# Nanobody interface review: a Pseudomonas LAGLIDADG domain protein

The target is a homing endonuclease LAGLIDADG domain-containing protein from Pseudomonas, and the sequence used here may be one domain of it. The site is largely helical, with adjoining loop and strand residues, and mixes nonpolar surface with polar and charged side chains.

Target sequence: MQEFAYLLITNDLNAMRTVAACSTEGLYEVKRGIFTFRSQANVDFLHRALAIVSDEFGIIPVQQAEFKTSRATISKAFSQLC

Starting nanobody (VHH): EVQLVESGGGLVQPGGSLTLSCAASGFTGIFDHMAWYRQAPGKKRELVAGVNSSGYPFMMDSVKGRFTISRDNAKNSVYLQMNSLRAEDTAVYYCAAEQYGDDPSRYWGQGTLVTVSS

Predicted structure:
């Protein structure tokens, strides 16, 4: 099974609902409007599904967690990208 | 030429069931994703359910527990089992088949109408 990690940037509830439905374990909010999640869906599928219902989103596939931060809370939230 | 043909739509009472089928022809290989979208009158088309090439399903919360998506890679087909249908499920349902990579593409079917009404 191939699983991908993503960053979602949006304030649009429709985008959040669409991505949550495609996620393995839901969205984790790192900061207001910034979420991490994992999914078996390809980024092109997610983008195409999102573009139909939202004008206001960014979706970024990420490598396994290489974030460096001065706050342990933020580092822990991003660990789901691994 | 790739063609997607949906079937299985119709008129059904609330609480009823339907199975939608979509067969793709003219494509060599296995699509990366297949999906069902729907469009109700006066609304935008929206994702209902999707499935990747390994058979892993994606289901919108509004249909989770009532609908099931599956695919048969040997037949280039995707199916949507619809149970416990409600009036708000009334829509034209569209099949989509998607490929990505160096030669990306998305194909749509013509749609099949599902009407849930007493």
């Amino acid at each position: 099974m191939q699983e991908f990690a993503y960053l979602l940037i949006t304030n649009d509830l429709n985008a959040m609902r669409t991505v949550a439905a495609c996620s393995t374990e839901g969205l984790y909010e790192v900061k207001r409007g910034i979420f991490t999640f994992r999914s078996q869906a390809n980024v092109d599928f997610l983008h195409r599904a999102l573009a139909i219902v939202s004008d206001e989103f960014g979706i970024i596939p990420v490598q396994q967690a290489e974030f460096k931060t001065s706050r342990a809370t933020i580092s822990k939230a991003f660990s789901q990208l691994c | 030429e790739v063609q997607l043909v949906e079937s299985g739509g119709g008129l059904v009472q609330p609480g009823g069931s339907l199975t939608l089928s979509c067969a793709a022809s003219g494509f060599t290989g296995i699509f990366d994703h297949m999906a069902w979208y729907r469009q109700a009158p006066g609304k935008k088309r929206e994702l209902v359910a999707g499935v990747n090439s390994s058979g892993y399903p994606f289901m919108m919360d509004s249909v989770k527990g009532r609908f099931t998506i599956s695919r048969d890679n040997a037949k280039n087909s995707v199916y949507l089992q619809m149970n416990s249908l409600r009036a708000e499920d009334t829509a034209v349902y569209y099949c989509a088949a998607e490929q990505y990579g160096d030669d990306p593409s998305r194909y749509w079917g013509q749609g099949t109408l599902v009407t849930v009404s007493s």

Numbering is sequential along each chain and follows no antibody scheme. All structures and outcomes here are computed predictions, and none has been checked by experiment. Each variant is compared with the template, meaning the best design up to that point.

## CDR2 and the surface around target Gln40

Changing binder Tyr56 to Ile makes predicted binding much weaker. The tyrosine lies against target Gln40, and the isoleucine variant cannot be placed reliably on the target. A shorter, branched side chain may be a poor substitute for a flat ring beside the glutamine.

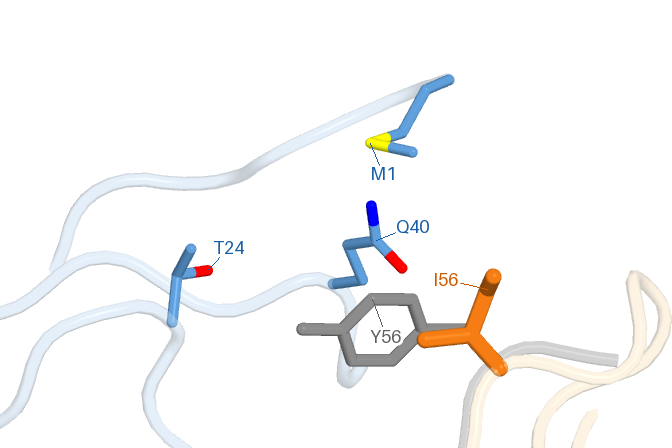
Binder Tyr56 (gray) to Ile (orange), with target Met1, Thr24 and Gln40 in blue. These views use one predicted model apiece and draw its polar contacts as dashes; a bond that most other predictions lack is treated as absent in the text.

With binder Phe58 to Lys, predicted binding is much weaker. The template's ring touches target Cys22, Gln40, Ala41 and Phe45, bridging separate stretches of the chain. The variant has no dependable pose, plausibly because lysine brings a flexible, charged chain into largely nonpolar surroundings.

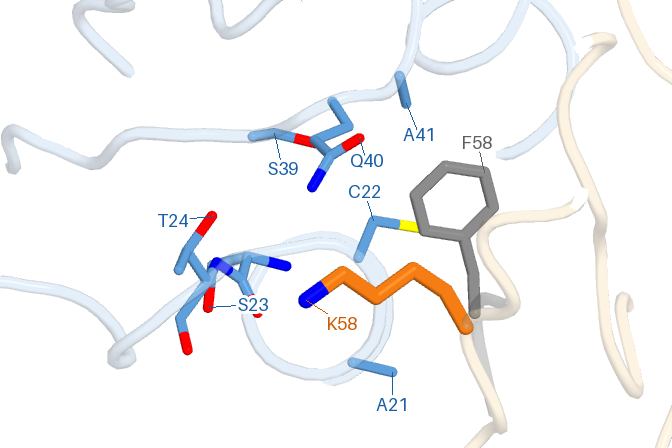
Binder Phe58 to Lys, overlaid on the template's pose, near target Ala21, Cys22, Gln40 and Ala41.

Binder Phe58 to Asn also gives much weaker predicted binding. Its bound arrangement is uncertain, but a small polar amide is unlikely to cover the surface that the ring spans between target Cys22 and Phe45. Since asparagine is neutral, added charge cannot be the only difficulty at this position.

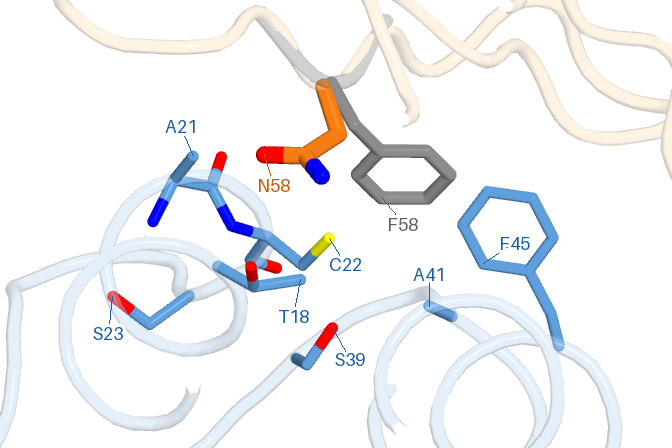
Binder Phe58 to Asn, overlaid on the template's pose, near target Cys22, Ala41 and Phe45.

Predicted binding is weaker for binder Asn52 to Asp. The asparagine only grazes target Gln40, and the variant yields no trustworthy complex, so the contacts explain little. Aspartate is similar in shape but is charged and cannot donate a side-chain hydrogen bond; either difference could matter.

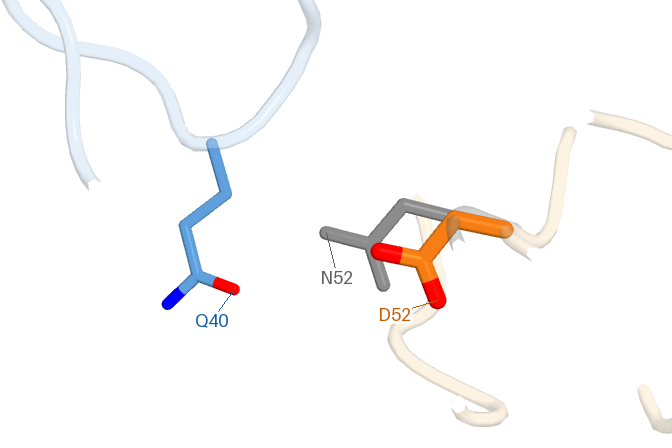
Binder Asn52 to Asp beside target Gln40.

## CDR3 opposite target Arg48

Binder Glu98 to Asp leaves predicted binding about the same. Both acids form a salt bridge with target Arg48, and the variant adds a hydrogen bond from binder Tyr100 to the backbone of target Phe45. A shorter side chain appears acceptable when the charge pair survives. The template keeps Glu98.

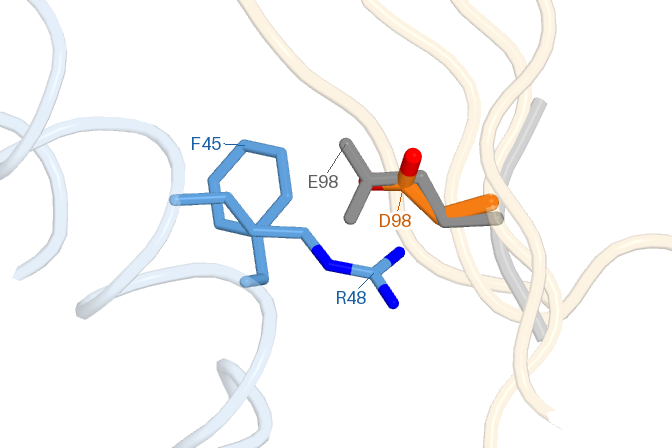
Binder Glu98 to Asp with target Phe45 and Arg48.

## CDR2 near target Ala21 and Cys22

For binder Phe58 to Met, predicted binding is much weaker. No reliable pose shows whether methionine reaches the ring's partners, target Cys22, Gln40, Ala41 and Phe45. Methionine is sizeable and nonpolar, which suggests that hydrophobic character alone is insufficient here.

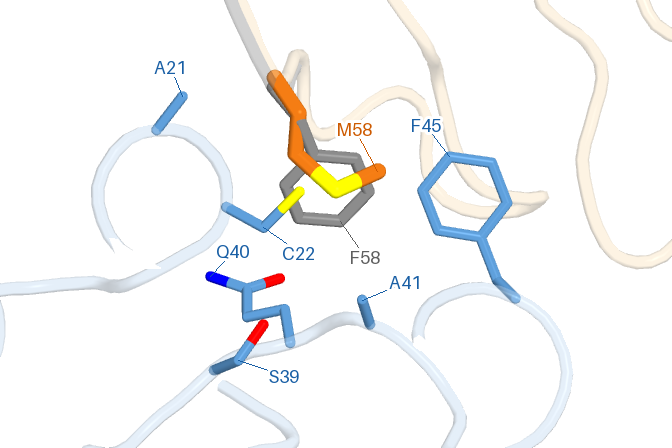
Binder Phe58 to Met among target Cys22, Gln40, Ala41 and Phe45.

Predicted binding is essentially unchanged by binder Met59 to Tyr. Either residue makes only glancing contact with target Ala21, which may explain the tolerance. Elsewhere, binder Tyr100 gains a hydrogen bond to the backbone of target Phe45, while binder Phe58 loses its contact with that residue. Met59 stays in the template.

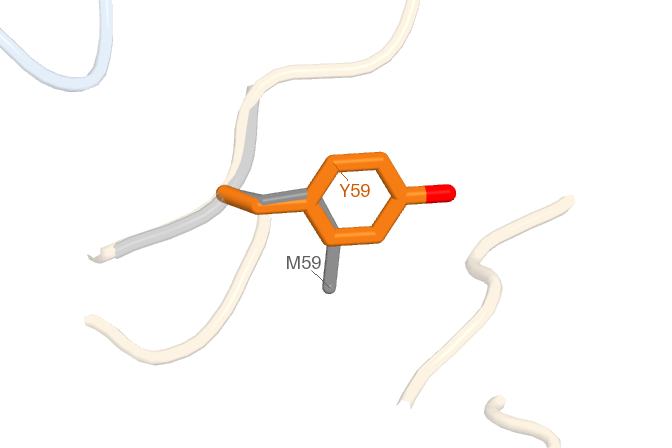
Binder Met59 to Tyr, with no target residue close enough to draw.

Replacing binder Phe58 with Leu leads to much weaker predicted binding, and the variant's placement is unresolved. Leucine is nonpolar but lacks the broad, flat face of phenylalanine. Together with the lysine, asparagine and methionine variants, it suggests that the surface between target Cys22 and Phe45 favors an aromatic ring's shape.

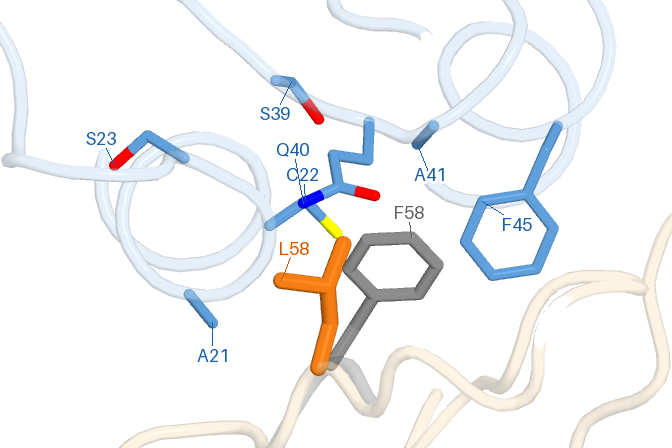
Binder Phe58 to Leu, overlaid on the template's pose, near target Cys22, Gln40, Ala41 and Phe45.

## The CDR3 flank beside target Arg48

Changing binder Pro104 to Asp makes predicted binding stronger. Proline scarcely reaches target Arg48, whereas aspartate forms a salt bridge with it. Binder framework Tyr37 also gains contact with target Ala49. The added acid probably suits this spot because Arg48 lies near another positive residue, binder Arg106, and a negative charge could offset their repulsion. Asp104 is carried forward in the new template.

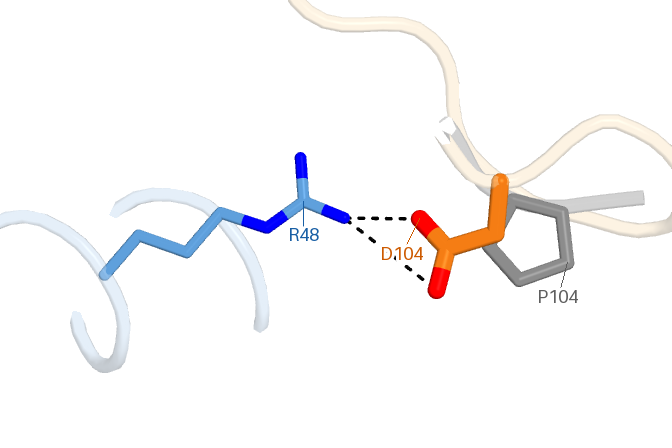
Binder Pro104 to Asp beside target Arg48.

## CDR1 and CDR2 facing target Phe45 and Met1

With binder His33 to Phe, predicted binding is much weaker. This CDR1 histidine rests against target Ala41, Asn42 and Phe45, and the variant has no well-defined bound position. The compact, polar ring of histidine may match this mixed surface better than a larger hydrocarbon ring does.

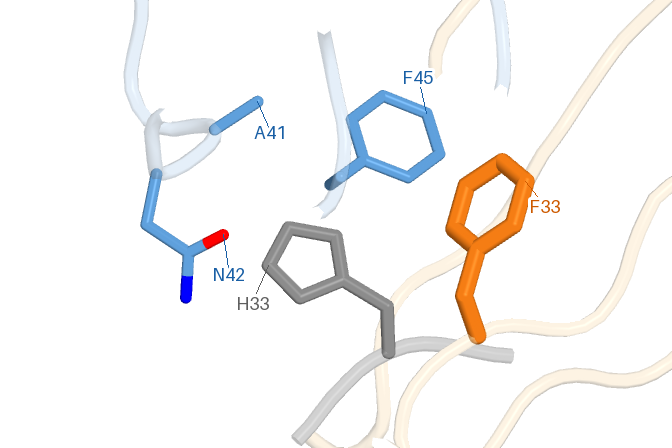
Binder His33 to Phe with target Ala41, Asn42 and Phe45.

Binder Ser54 to Trp gives weaker predicted binding. The CDR2 serine only brushes target Met1, while tryptophan settles against it, and binder Arg106 gains a hydrogen bond to the backbone of target Arg48. These added contacts do not account for the decline, although contact with a potentially mobile chain end may be worth little.

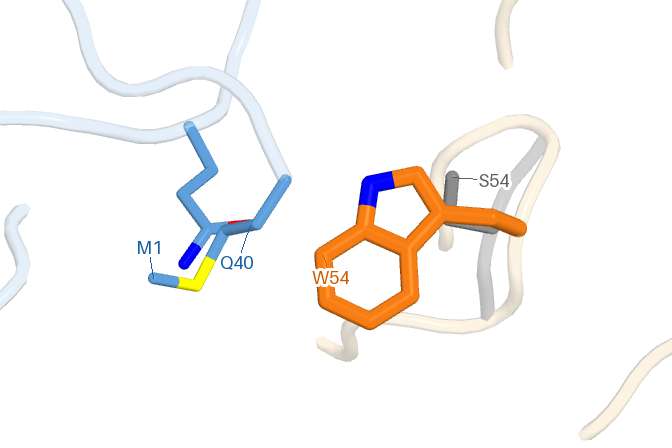
Binder Ser54 to Trp near target Met1 and Gln40.

Predicted binding becomes much weaker with binder Ala35 to Leu. The methyl group of this CDR1 alanine already meets target Phe45. The variant cannot be positioned with confidence, but a reasonable inference is that leucine takes up room needed by the target's ring.

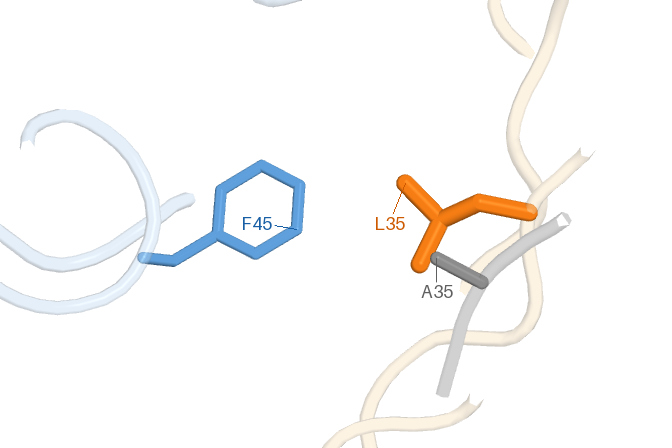
Binder Ala35 to Leu beside target Phe45.

Binder Gly50 to Leu likewise makes predicted binding much weaker. This CDR2 glycine is in marginal contact with target Phe45, and no credible pose emerges with leucine. The absence of a side chain may be what lets the neighboring binder residues approach that ring.

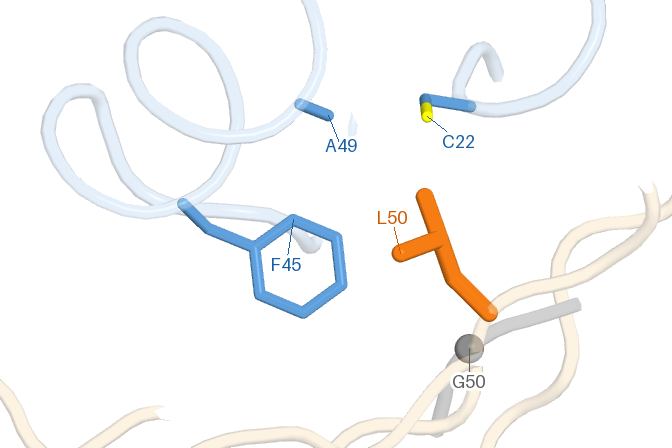
Binder Gly50 to Leu with target Cys22, Phe45 and Ala49.

## The polar residues from target Gln40 to Arg48

For binder Glu98 to Trp, predicted binding is much weaker. The replacement removes the acid that pairs with target Arg48 and inserts a bulky ring, leaving the complex poorly defined. Since aspartate is tolerated here, lost charge, added bulk or both are likely causes.

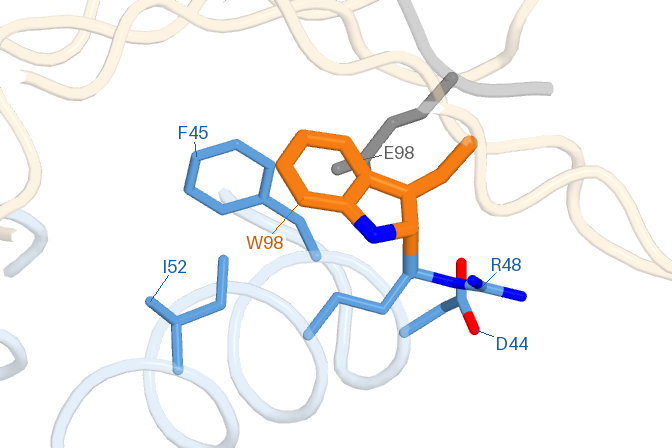
Binder Glu98 to Trp among target Asp44, Phe45, Arg48 and Ile52.

Changing binder Tyr56 to Arg results in much weaker predicted binding. The ring that lies on target Gln40 is gone, and the modelled pose is too uncertain to assign new contacts. Neither nonpolar isoleucine nor long, charged arginine stands in for tyrosine, which points to a preference for its ring, perhaps with its hydroxyl.

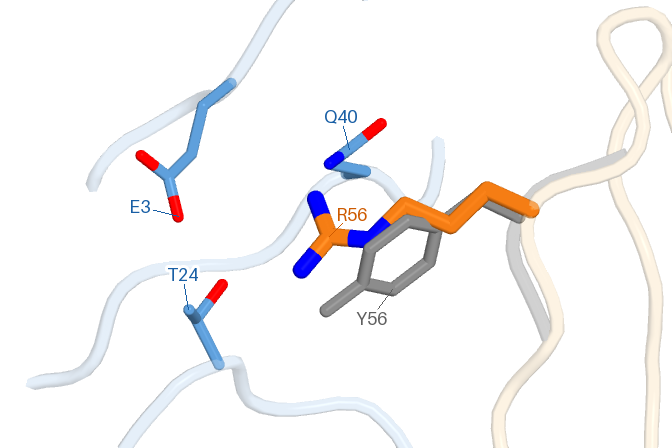
Binder Tyr56 to Arg, overlaid on the template's pose, near target Glu3, Thr24 and Gln40.

With binder Tyr100 to Ser, predicted binding is much stronger. In the template, this CDR3 tyrosine lies across target Asn42, Asp44, Phe45 and Arg48. Serine stays in contact with Asp44 and forms hydrogen bonds to both Asn42 and Asp44. Binder Glu98 also comes against target Phe45, and binder Arg106 gains a hydrogen bond to the backbone of target Arg48.

A hydroxyl close to the backbone seems to suit these polar partners better than one at the end of a large ring, and the smaller residue may let CDR3 seat more closely. Ser100 joins Asp104 in the template.

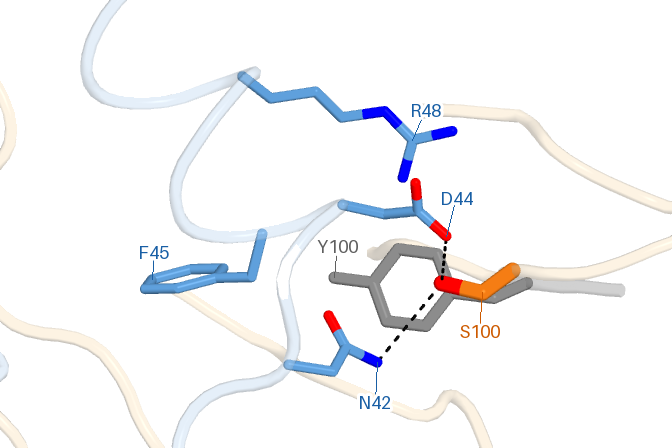
Binder Tyr100 to Ser with target Asn42, Asp44, Phe45 and Arg48.

Binder Arg106 to Tyr makes predicted binding weaker. Tyrosine still touches target Arg48 and removes a close pairing of positive charges, but the hydrogen bond to that residue's backbone disappears. Binder Glu98 loses both its salt bridge with Arg48 and its contact with target Phe45, and now sits near the like-charged target Asp44. A new contact between binder framework Arg45 and target Ile52 apparently does not compensate. The inference is that disturbing the CDR3 network costs more than relieving the repulsion saves.

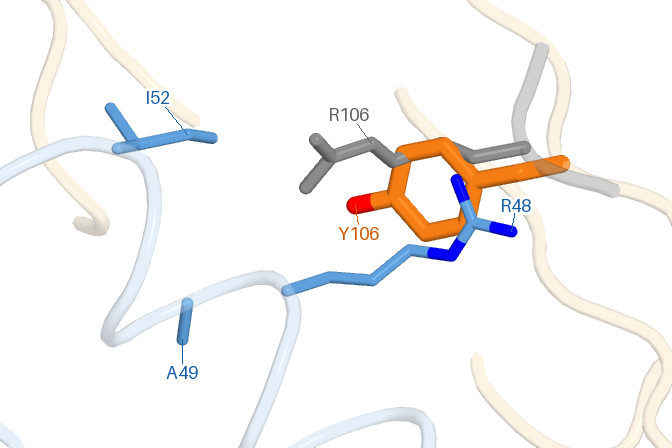
Binder Arg106 to Tyr near target Arg48, Ala49 and Ile52.

## The binder surface around target Phe45

Predicted binding is much weaker for binder Gly50 to Val. Valine presses on target Phe45, which glycine hardly contacts, but binder Ala35 and Leu47 lose touch with that ring, and binder Tyr37 parts from target Ala49. New contacts appear between binder Tyr56 and target Met1, and between binder Phe58 and target Ala21. Valine seems to act as a wedge that shifts the interface, a crowding effect that would also fit the leucine result.

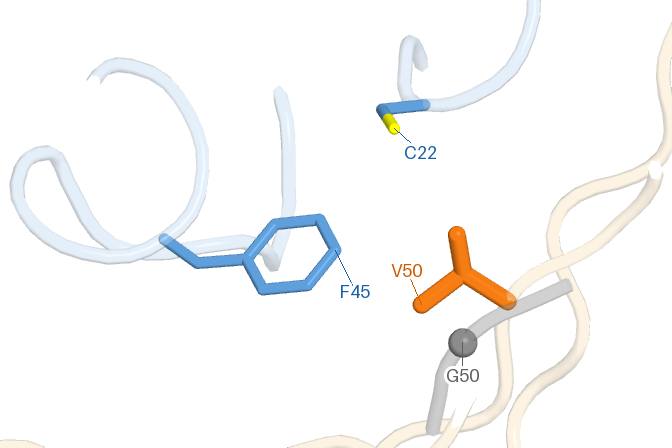
Binder Gly50 to Val with target Cys22 and Phe45.

Replacing binder His33 with Asn gives weaker predicted binding. Asparagine retains contact with target Phe45 but no longer lies against Ala41 or Asn42, and binder Glu98 loses its own contact with Phe45. The penalty is smaller than for phenylalanine. Histidine may fit best because it combines a ring with polarity, whereas each replacement offers only one of these.

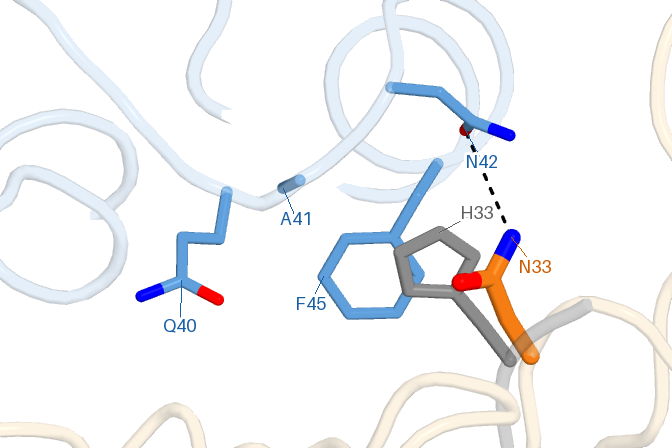
Binder His33 to Asn with target Gln40, Ala41, Asn42 and Phe45.

## The whole interface

The best design in the series carries Pro104 to Asp and Tyr100 to Ser, both in CDR3. Its predicted binding is much stronger than that of the starting nanobody, and its interface is modelled with moderate confidence.

Final nanobody: EVQLVESGGGLVQPGGSLTLSCAASGFTGIFDHMAWYRQAPGKKRELVAGVNSSGYPFMMDSVKGRFTISRDNAKNSVYLQMNSLRAEDTAVYYCAAEQSGDDDSRYWGQGTLVTVSS

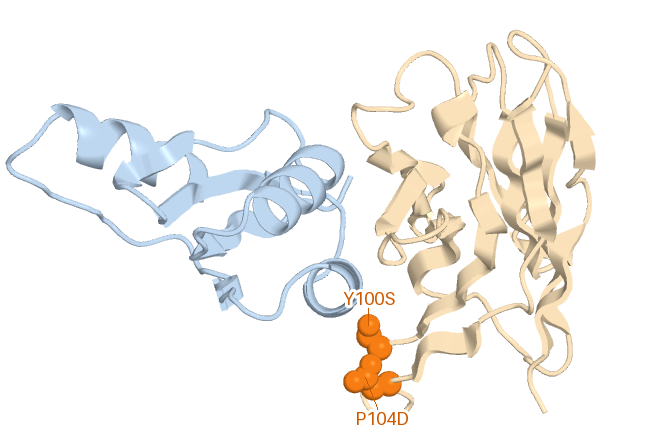
The final complex, with the target in pale blue, the binder in pale orange and the side chains of binder Ser100 and Asp104 as orange spheres.

Along target Asn42, Asp44 and Arg48, the predictions favor a polar CDR3. They call for a small hydrogen-bonding residue at binder position 100, as serine provides, and acids at 98 and 104 to pair with Arg48. Aspartate serves about as well as glutamate at 98, though that comparison comes only from the starting design. The backbones of binder Gln99 and Ser105 also form hydrogen bonds to Arg48, and binder Arg106 is preferred over tyrosine despite its charge.

Around target Phe45 and Gln40, the predictions favor rings at binder His33, Tyr56 and Phe58, with very small residues at Ala35 and Gly50. Binder Asn52, which forms a hydrogen bond to the Gln40 backbone in the final model, fares better as an amide than as an acid. The framework extends the interface, with binder Leu47 on target Phe45, Tyr37 and Trp108 on target Ile52, and Met60 on target Arg17, Thr18 and Ala21, but no variant tests these positions.

The predictions argue against adding bulk at binder positions 35, 50 and 54, giving up the aromatic rings at 56 and 58, exchanging His33 for a plain ring or a small amide, or trading the acid at 98 for a large neutral residue. They favor a binder that leaves room for target Phe45 and meets the polar residues beside it with hydrogen bonds and complementary charge.